# Nanobody substitutions against coenzyme PQQ synthesis protein D

The target is coenzyme PQQ synthesis protein D from unclassified Chloroflexota.

Target sequence: MQLSDTPRRAHSVVSRLLDGEAVLVHPAQGKVRVLNSVGARIWELVDGQRSIEEIARLIAQEYEVGLSQAEADALAFCLDLSGRGLLD

Starting nanobody, numbered sequentially along the chain: QVQLVESGGGLVRTGGSLRLSCAASGSIDSISDTKWYRQAPGLQREWIATIVGFFATDYASSVEGRFTGSRENEETVYLYLNNLEPEDTAVYYCEVSQWGSSKSYWGQGTQVTVSS

Modelled complex:
């Protein structure tokens, strides 16, 4: 997975935004994933039309963090989502 | 070498709340998952939550909605226990698996006792 990739939320994942957080339910049993406000924002931006680099730039701006840190965090986050079947 | 210290346990009445912490001493060079477990007397240790990086927490369905995990920084995570019931009485443990290592590290545990 690279900064140029344009990941997309899996169509099979049920998600709900609640008080700025996202609750994800995967068909896999026994677990619920809760994303905090930053994670929920990244999840919202993962729509198949933005590269991870573009997502990181928005996060760095919106949350006033360094771009290199935002890129590392966005990559790690998307890699974990992919590994758990939460991305197409 | 990493050492973990859980704290924040105690005696609380039904419906009460506690904040547990898991603090690492030593160097953690990468973001790692911190897992929370609990063990009630006479029962097997039960996984309850995993704090994933800075953005996500996975919960066992039995605690979702009542317990909230968060990462303060690279060395410290919290587990907020709300709406506690006597059935939540247990020793709570944290575990960290350091990235790039086959070792996992455990704390000594912190006792949570919920009275009716």
């Amino acid at each position: 997975m690279q900064l140029s990739d344009t990941p997309r939320r899996a169509h099979s994942v049920v998600s709900r935004l609640l008080d700025g957080e996202a609750v994800l339910v995967h068909p896999a049993q026994g677990k619920v994933r809760v994303l905090n406000s930053v994670g929920a924002r990244i999840w919202e931006l993962v729509d198949g039309q933005r590269s991870i680099e573009e997502i990181a730039r928005l996060i760095a701006q919106e949350y006033e963090v360094g771009l290199s840190q935002a890129e590392a965090d966005a990559l790690a986050f998307c890699l974990d989502l992919s590994g758990r079947g939460l991305l197409d | 070498q990493v050492q973990l210290v859980e704290s924040g346990g105690g005696l609380v009445r039904t419906g009460g709340s506690l904040r547990l912490s898991c603090a690492a001493s030593g160097s953690i060079d990468s973001i790692s998952d911190t897992k929370w477990y609990r063990q009630a007397p006479g029962l097997q240790r039960e996984w309850i939550a995993t704090i994933v990086g800075f953005f996500a927490t996975d919960y066992a369905s039995s605690v979702e909605g009542r317990f909230t995990g968060s990462r303060e920084n690279e060395e410290t995570v919290y587990l907020y226990l709300n709406n506690l019931e006597p059935e939540d009485t247990a020793v709570y443990y944290c575990e960290v698996s350091q990235w790039g290592s086959s070792k996992s590290y455990w704390g000594q545990g912190t006792q949570v006792t919920v009275s009716s």

Every structure and outcome here is a computed prediction, unconfirmed by experiment.

## Round 1: alanine 56 to glutamine, threonine 57 to methionine

Binder Ala56 rests against target Arg33, and binder Thr57 shares a backbone hydrogen bond with target Val34. How do these substitutions change predicted binding?

They erode it, and the starting sequence remains the working design. The variant cannot be placed reliably. Larger side chains may crowd the target's strand, but neither can be blamed individually.

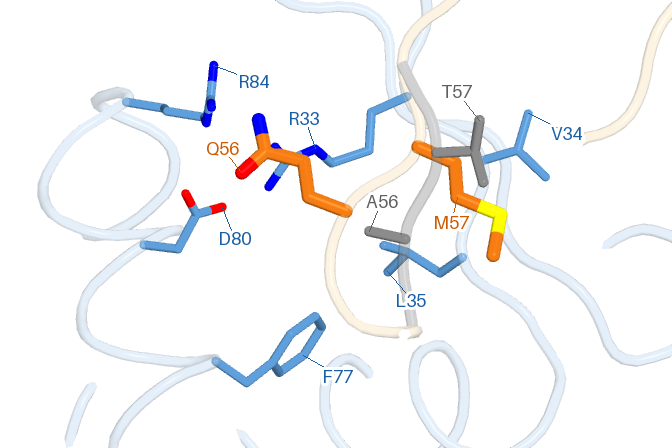
Binder Gln56 and Met57 are overlaid on the earlier pose near target Arg33 and Val34, with old side chains gray, new ones orange and target residues blue. Throughout, dashed lines are the polar contacts of just the one model drawn; a bond that most other predictions lack is treated as absent in the text.

## Round 2: phenylalanine 55 to methionine

Binder Phe55 shares a backbone hydrogen bond with target Asn36 and nestles among target Val38, Gly39, Ile42, Asp73 and Phe77. Would you expect methionine to help engagement?

No, it is predicted to hinder engagement and is dropped. No dependable pose emerges. Without other support, a flexible chain may anchor this largely nonpolar pocket less well than a ring.

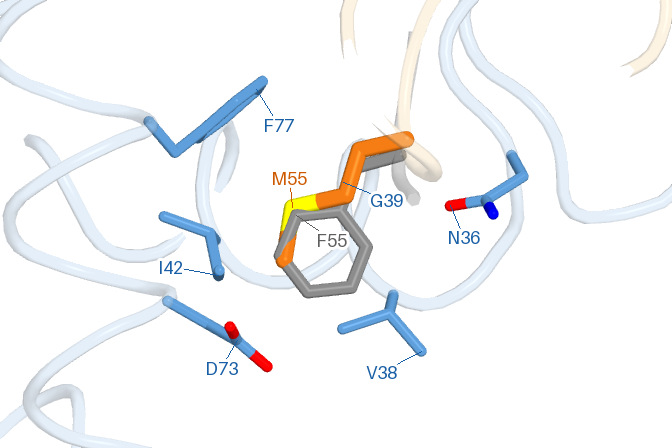
Binder phenylalanine 55 to methionine appears beside target Val38, Ile42 and Phe77.

## Round 3: phenylalanine 54 to leucine, aspartate 58 to glutamate

The backbone of binder Phe54 hydrogen-bonds to target Asn36, while binder Asp58 forms salt bridges with target Arg33 and Arg84. In what direction, if any, would the pair move predicted binding?

Downward, so neither is kept. The binder's placement becomes uncertain. The longer acid may fit the arginines less well, though this round cannot separate the two substitutions.

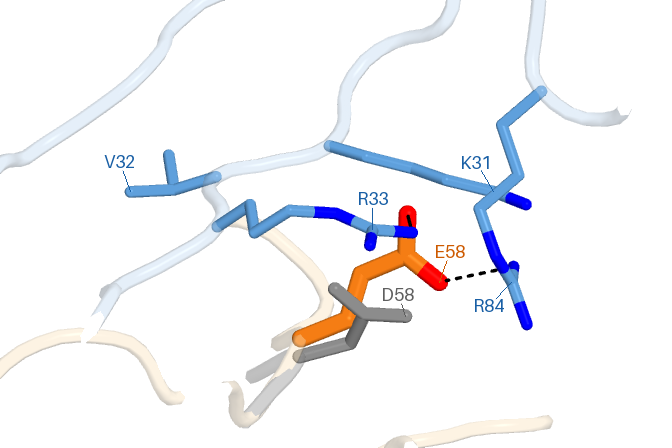
Binder aspartate 58 to glutamate is shown with target Arg33 and Arg84.

## Round 4: isoleucine 31 to histidine, phenylalanine 55 to methionine

Binder Ile31, in CDR1, has no lasting target contact, while Phe55, in CDR2, occupies the pocket between the target's helices. Does this pair compromise predicted binding?

No, it is an improvement, and both enter the working design. Met55 retains phenylalanine's contacts, while His31 hydrogen-bonds to target Asp73 and leans on target Ala76. Since methionine alone fares worse, histidine's added foothold probably supplies the gain.

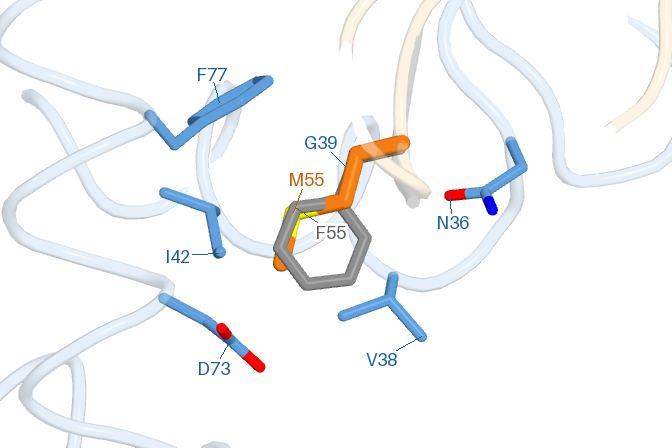
Binder phenylalanine 55 to methionine is drawn among target Asn36, Ile42, Asp73 and Phe77.

## Round 5: threonine 57 to leucine

Binder Thr57 pairs with target Val34, backbone to backbone. Is leucine expected to make the binder stick better?

No, predicted binding worsens, so threonine stays. The backbone bond survives, and binder Ser61 gains a hydrogen bond to the backbone of target Gly30, so contacts do not explain the loss. Threonine's beta-branched shape may better support an extended strand.

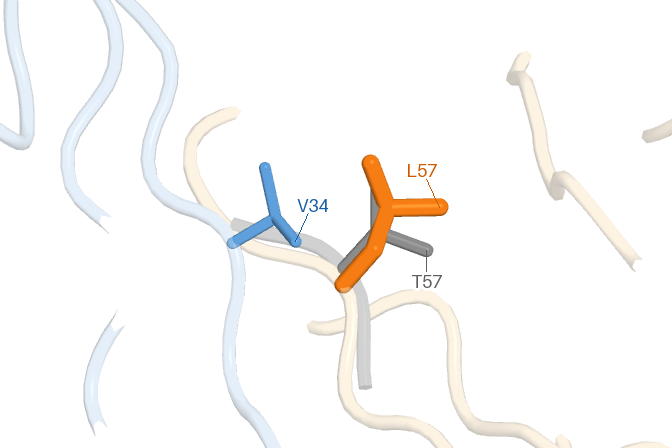
Binder threonine 57 to leucine appears beside target Val34.

## Round 6: phenylalanine 54 to proline

Binder Phe54 reaches target Asn36 through its backbone. How would proline compare with the working design?

It is predicted to perform better and is kept. The Asn36 bond persists, while a salt bridge between binder Asp33 and target Arg84 disappears. No new contact explains the gain, but proline may stiffen CDR2 in a useful shape.

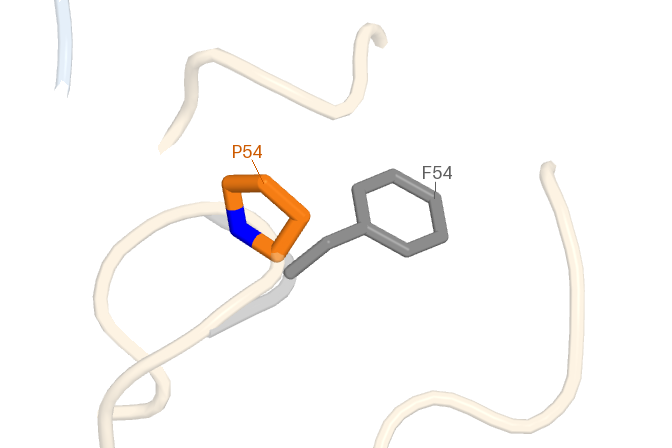
Binder phenylalanine 54 to proline is shown with no target residue close enough to draw.

## Round 7: aspartate 58 to tyrosine

Binder Asp58 now lies against target Arg33 in a salt bridge. What does tyrosine do to modelled binding?

It erodes it severely, and aspartate stays. The variant finds no reliable pose, plausibly because a bulky neutral ring replaces the charge that complements arginine.

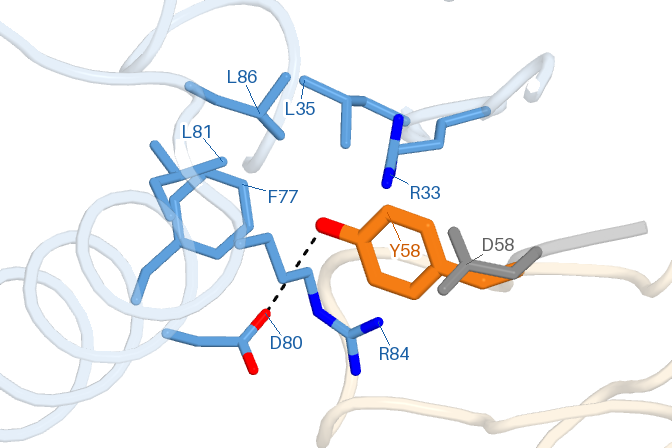
Binder aspartate 58 to tyrosine is drawn with target Arg33, Leu35 and Arg84.

## Round 8: aspartate 58 to tryptophan

Binder Asp58 still pairs with target Arg33. Would you expect tryptophan to help engagement?

No, it is predicted to hinder engagement greatly and is discarded. Placement is again uncertain. Aromatic rings can stack against arginine, but here that seems a poor exchange for a compact acid.

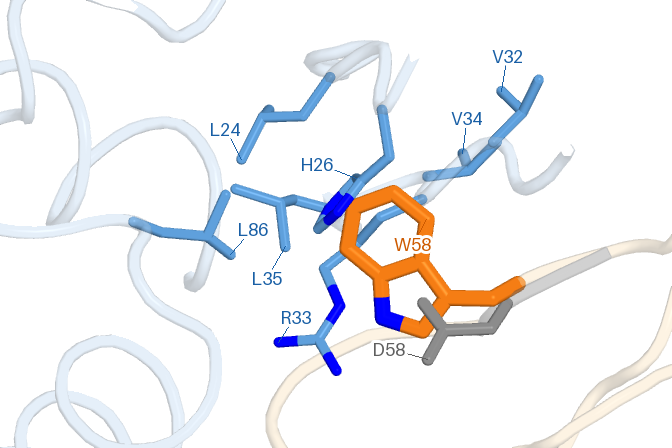
Binder aspartate 58 to tryptophan is overlaid on the earlier pose near target Val32, Arg33 and Val34.

## Round 9: tyrosine 59 to lysine

Binder Tyr59 shares a backbone hydrogen bond with target Val32 and covers target Val34. Which way, if either, would lysine move predicted binding?

Downward, so tyrosine remains. Lysine keeps the backbone bond but loses the Val34 contact, although binder Asp33 regains its bridge to target Arg84. A broad ring probably suits the nonpolar valine better than a charged chain does.

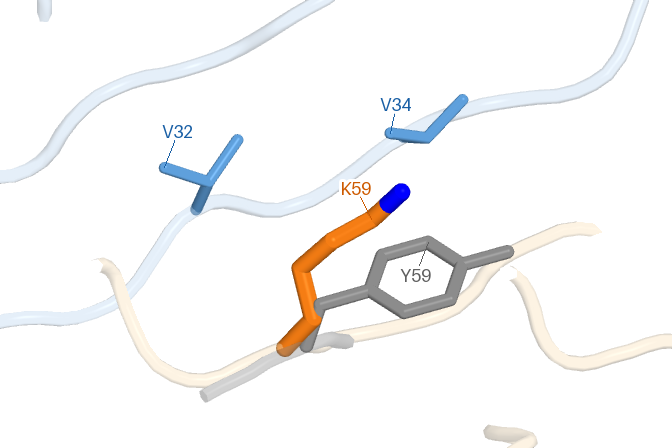
Binder tyrosine 59 to lysine appears with target Val32 and Val34.

## Round 10: tryptophan 99 to tyrosine

Binder Trp99, in CDR3, sits against target Ala76. Does tyrosine compromise predicted binding?

No, it improves on the working design and is carried forward. Tyr99 only grazes Ala76, and binder Asp33 bridges to target Arg84 again. That bridge may contribute, but it does not track the outcomes of rounds 6 and 9. Shedding bulk at the interface's edge may also help.

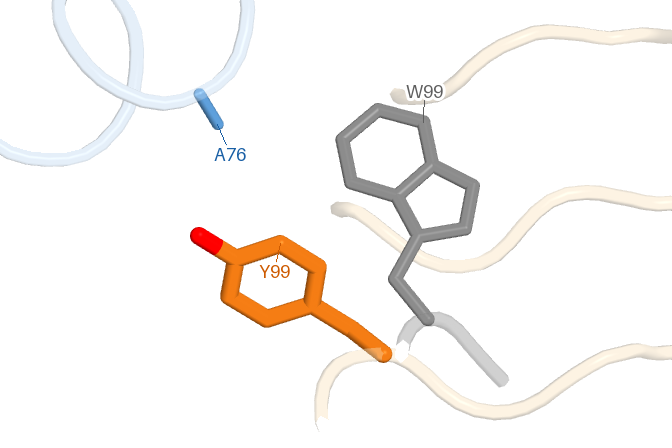
Binder tryptophan 99 to tyrosine is shown beside target Ala76.

## Round 11: aspartate 58 to glutamate

Binder Asp58 holds target Arg33 in a salt bridge. Is glutamate, on its own, expected to make the binder stick better?

No, predicted binding worsens, and aspartate stays. Glu58 touches and forms salt bridges with both target Arg33 and Arg84, so the contacts do not explain the decline. Its extra length may bring strain or unwanted flexibility.

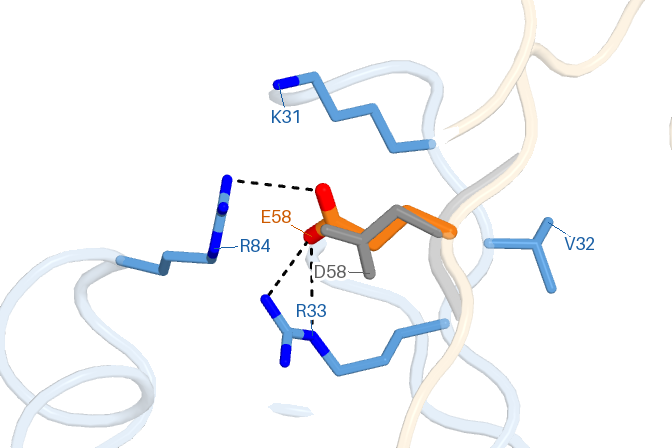
Binder aspartate 58 to glutamate is drawn near target Lys31, Arg33 and Arg84.

## Round 12: alanine 56 to asparagine, aspartate 58 to tyrosine

Binder Ala56 and Asp58 both touch target Arg33. How would this double substitution compare with the working design?

It is predicted to perform far worse and is set aside. No trustworthy pose results. Tyrosine alone has a similar effect in round 7, so asparagine's share is unknown.

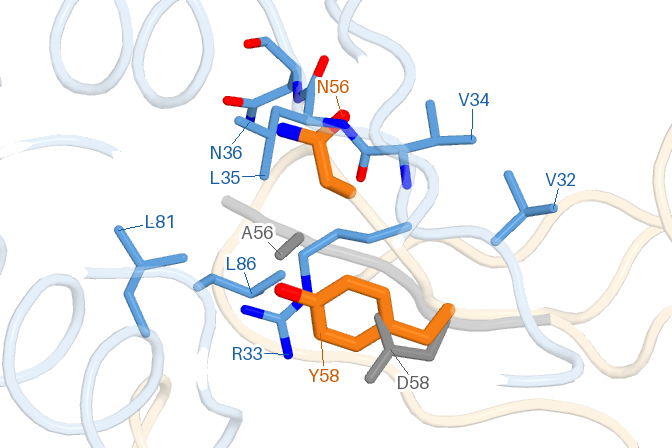
Binder Asn56 and Tyr58 are overlaid on the earlier pose near target Arg33, Leu35 and Asn36.

## Round 13: alanine 56 to glycine

Binder Ala56 tucks against target Arg33. How does removing its methyl group change computed binding?

It erodes it sharply, so alanine remains. Gly56 loses that contact and merely brushes target Val34 and Leu35. Binder Val52 now meets Arg33, while binder Met55 stops pressing against target Asn36. Glycine probably leaves a gap and loosens the backbone.

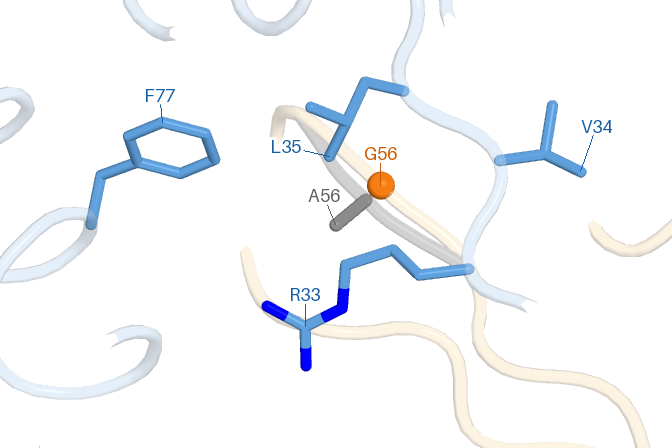
Binder alanine 56 to glycine appears with target Arg33, Val34 and Leu35.

## Round 14: tyrosine 99 to serine

Binder Tyr99 lightly contacts target Ala76. Would you expect serine to help engagement?

No, predicted engagement seems about the same, and tyrosine stays. Ser99 has no persistent target contact, and binder His31 loses a contact with target Ala72. A ring at position 99 therefore appears dispensable.

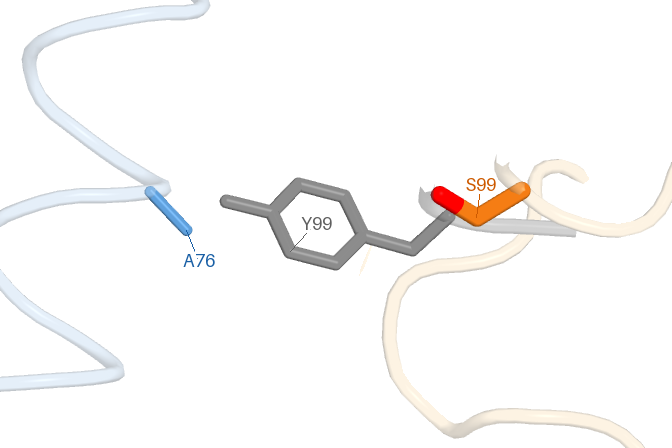
Binder tyrosine 99 to serine is drawn beside target Ala76.

## Round 15: glutamine 98 to isoleucine

Binder Gln98, in CDR3, makes no sustained target contact. In what direction, if any, would isoleucine move predicted binding?

Upward, and it joins the working design. Ile98 has no regular target partner either, but binder Val52 gains contact with target Arg33. The benefit is probably indirect, perhaps through how the binder's loops settle together.

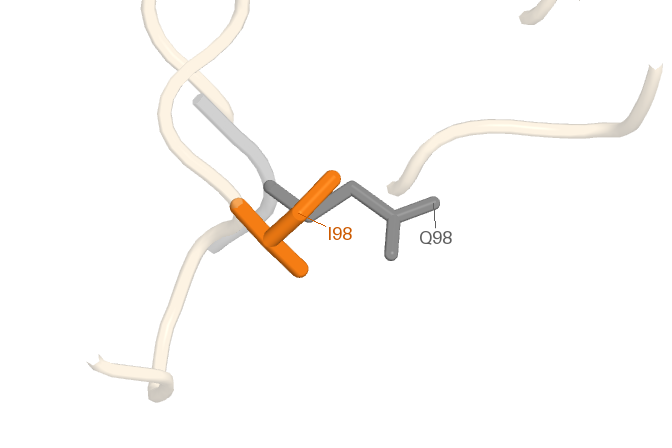
Binder glutamine 98 to isoleucine is shown with no target residue near enough to draw.

## Round 16: aspartate 33 to leucine, valine 52 to aspartate

Binder Asp33 bridges to target Arg84 while sitting near the like-charged target Asp80. Binder Val52 touches target Arg33 and Asp80. Does this pair compromise predicted binding?

Yes, severely, and neither is kept. The complex cannot be modelled with confidence. An acid at position 52 may repel Asp80, and leucine cannot form the salt bridge, but their effects are not separable.

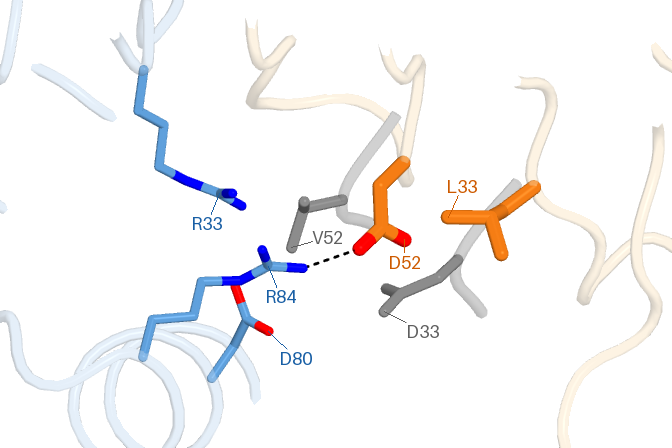
Binder aspartate 33 to leucine and valine 52 to aspartate appear with target Arg33, Asp80 and Arg84.

## What the predictions favor

The best design comes from round 15 and carries His31, Pro54, Met55, Ile98 and Tyr99. It is predicted to bind far better than the start, with a confidently modelled interface.

Final sequence: QVQLVESGGGLVRTGGSLRLSCAASGSIDSHSDTKWYRQAPGLQREWIATIVGPMATDYASSVEGRFTGSRENEETVYLYLNNLEPEDTAVYYCEVSIYGSSKSYWGQGTQVTVSS

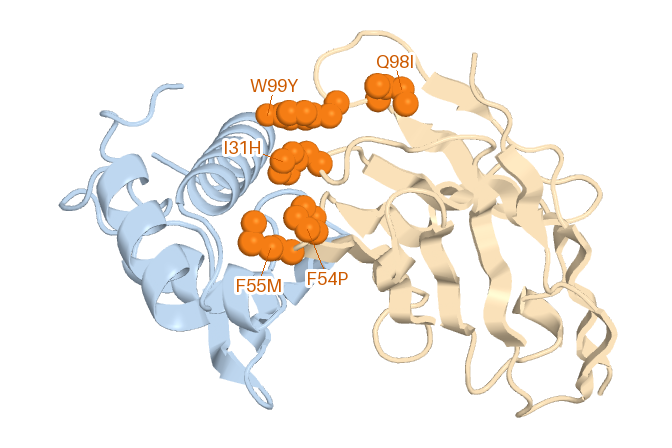
The final complex shows the target in pale blue and the binder in pale orange, with side chains that differ from the start as orange spheres.

The predictions favor an interface carried by CDR2, with backbone hydrogen bonds from binder positions 54, 55, 57 and 59 to target Asn36, Val34 and Val32. Among the residues tried, they prefer rigid proline at 54, small alanine at 56, threonine at 57, short, acidic aspartate at 58 facing target Arg33, and aromatic tyrosine at 59 over target Val34. Position 55 supplies a nonpolar side chain to the pocket between the helices, with methionine succeeding only alongside His31, which reaches target Asp73.

In CDR3, the predictions favor isoleucine at 98 and something smaller than tryptophan at 99. They disfavor rings or a longer acid at 58, glycine at 56, leucine at 57, lysine at 59, enlarging 56 and 57 together, and replacing binder Asp33 and Val52 with leucine and aspartate.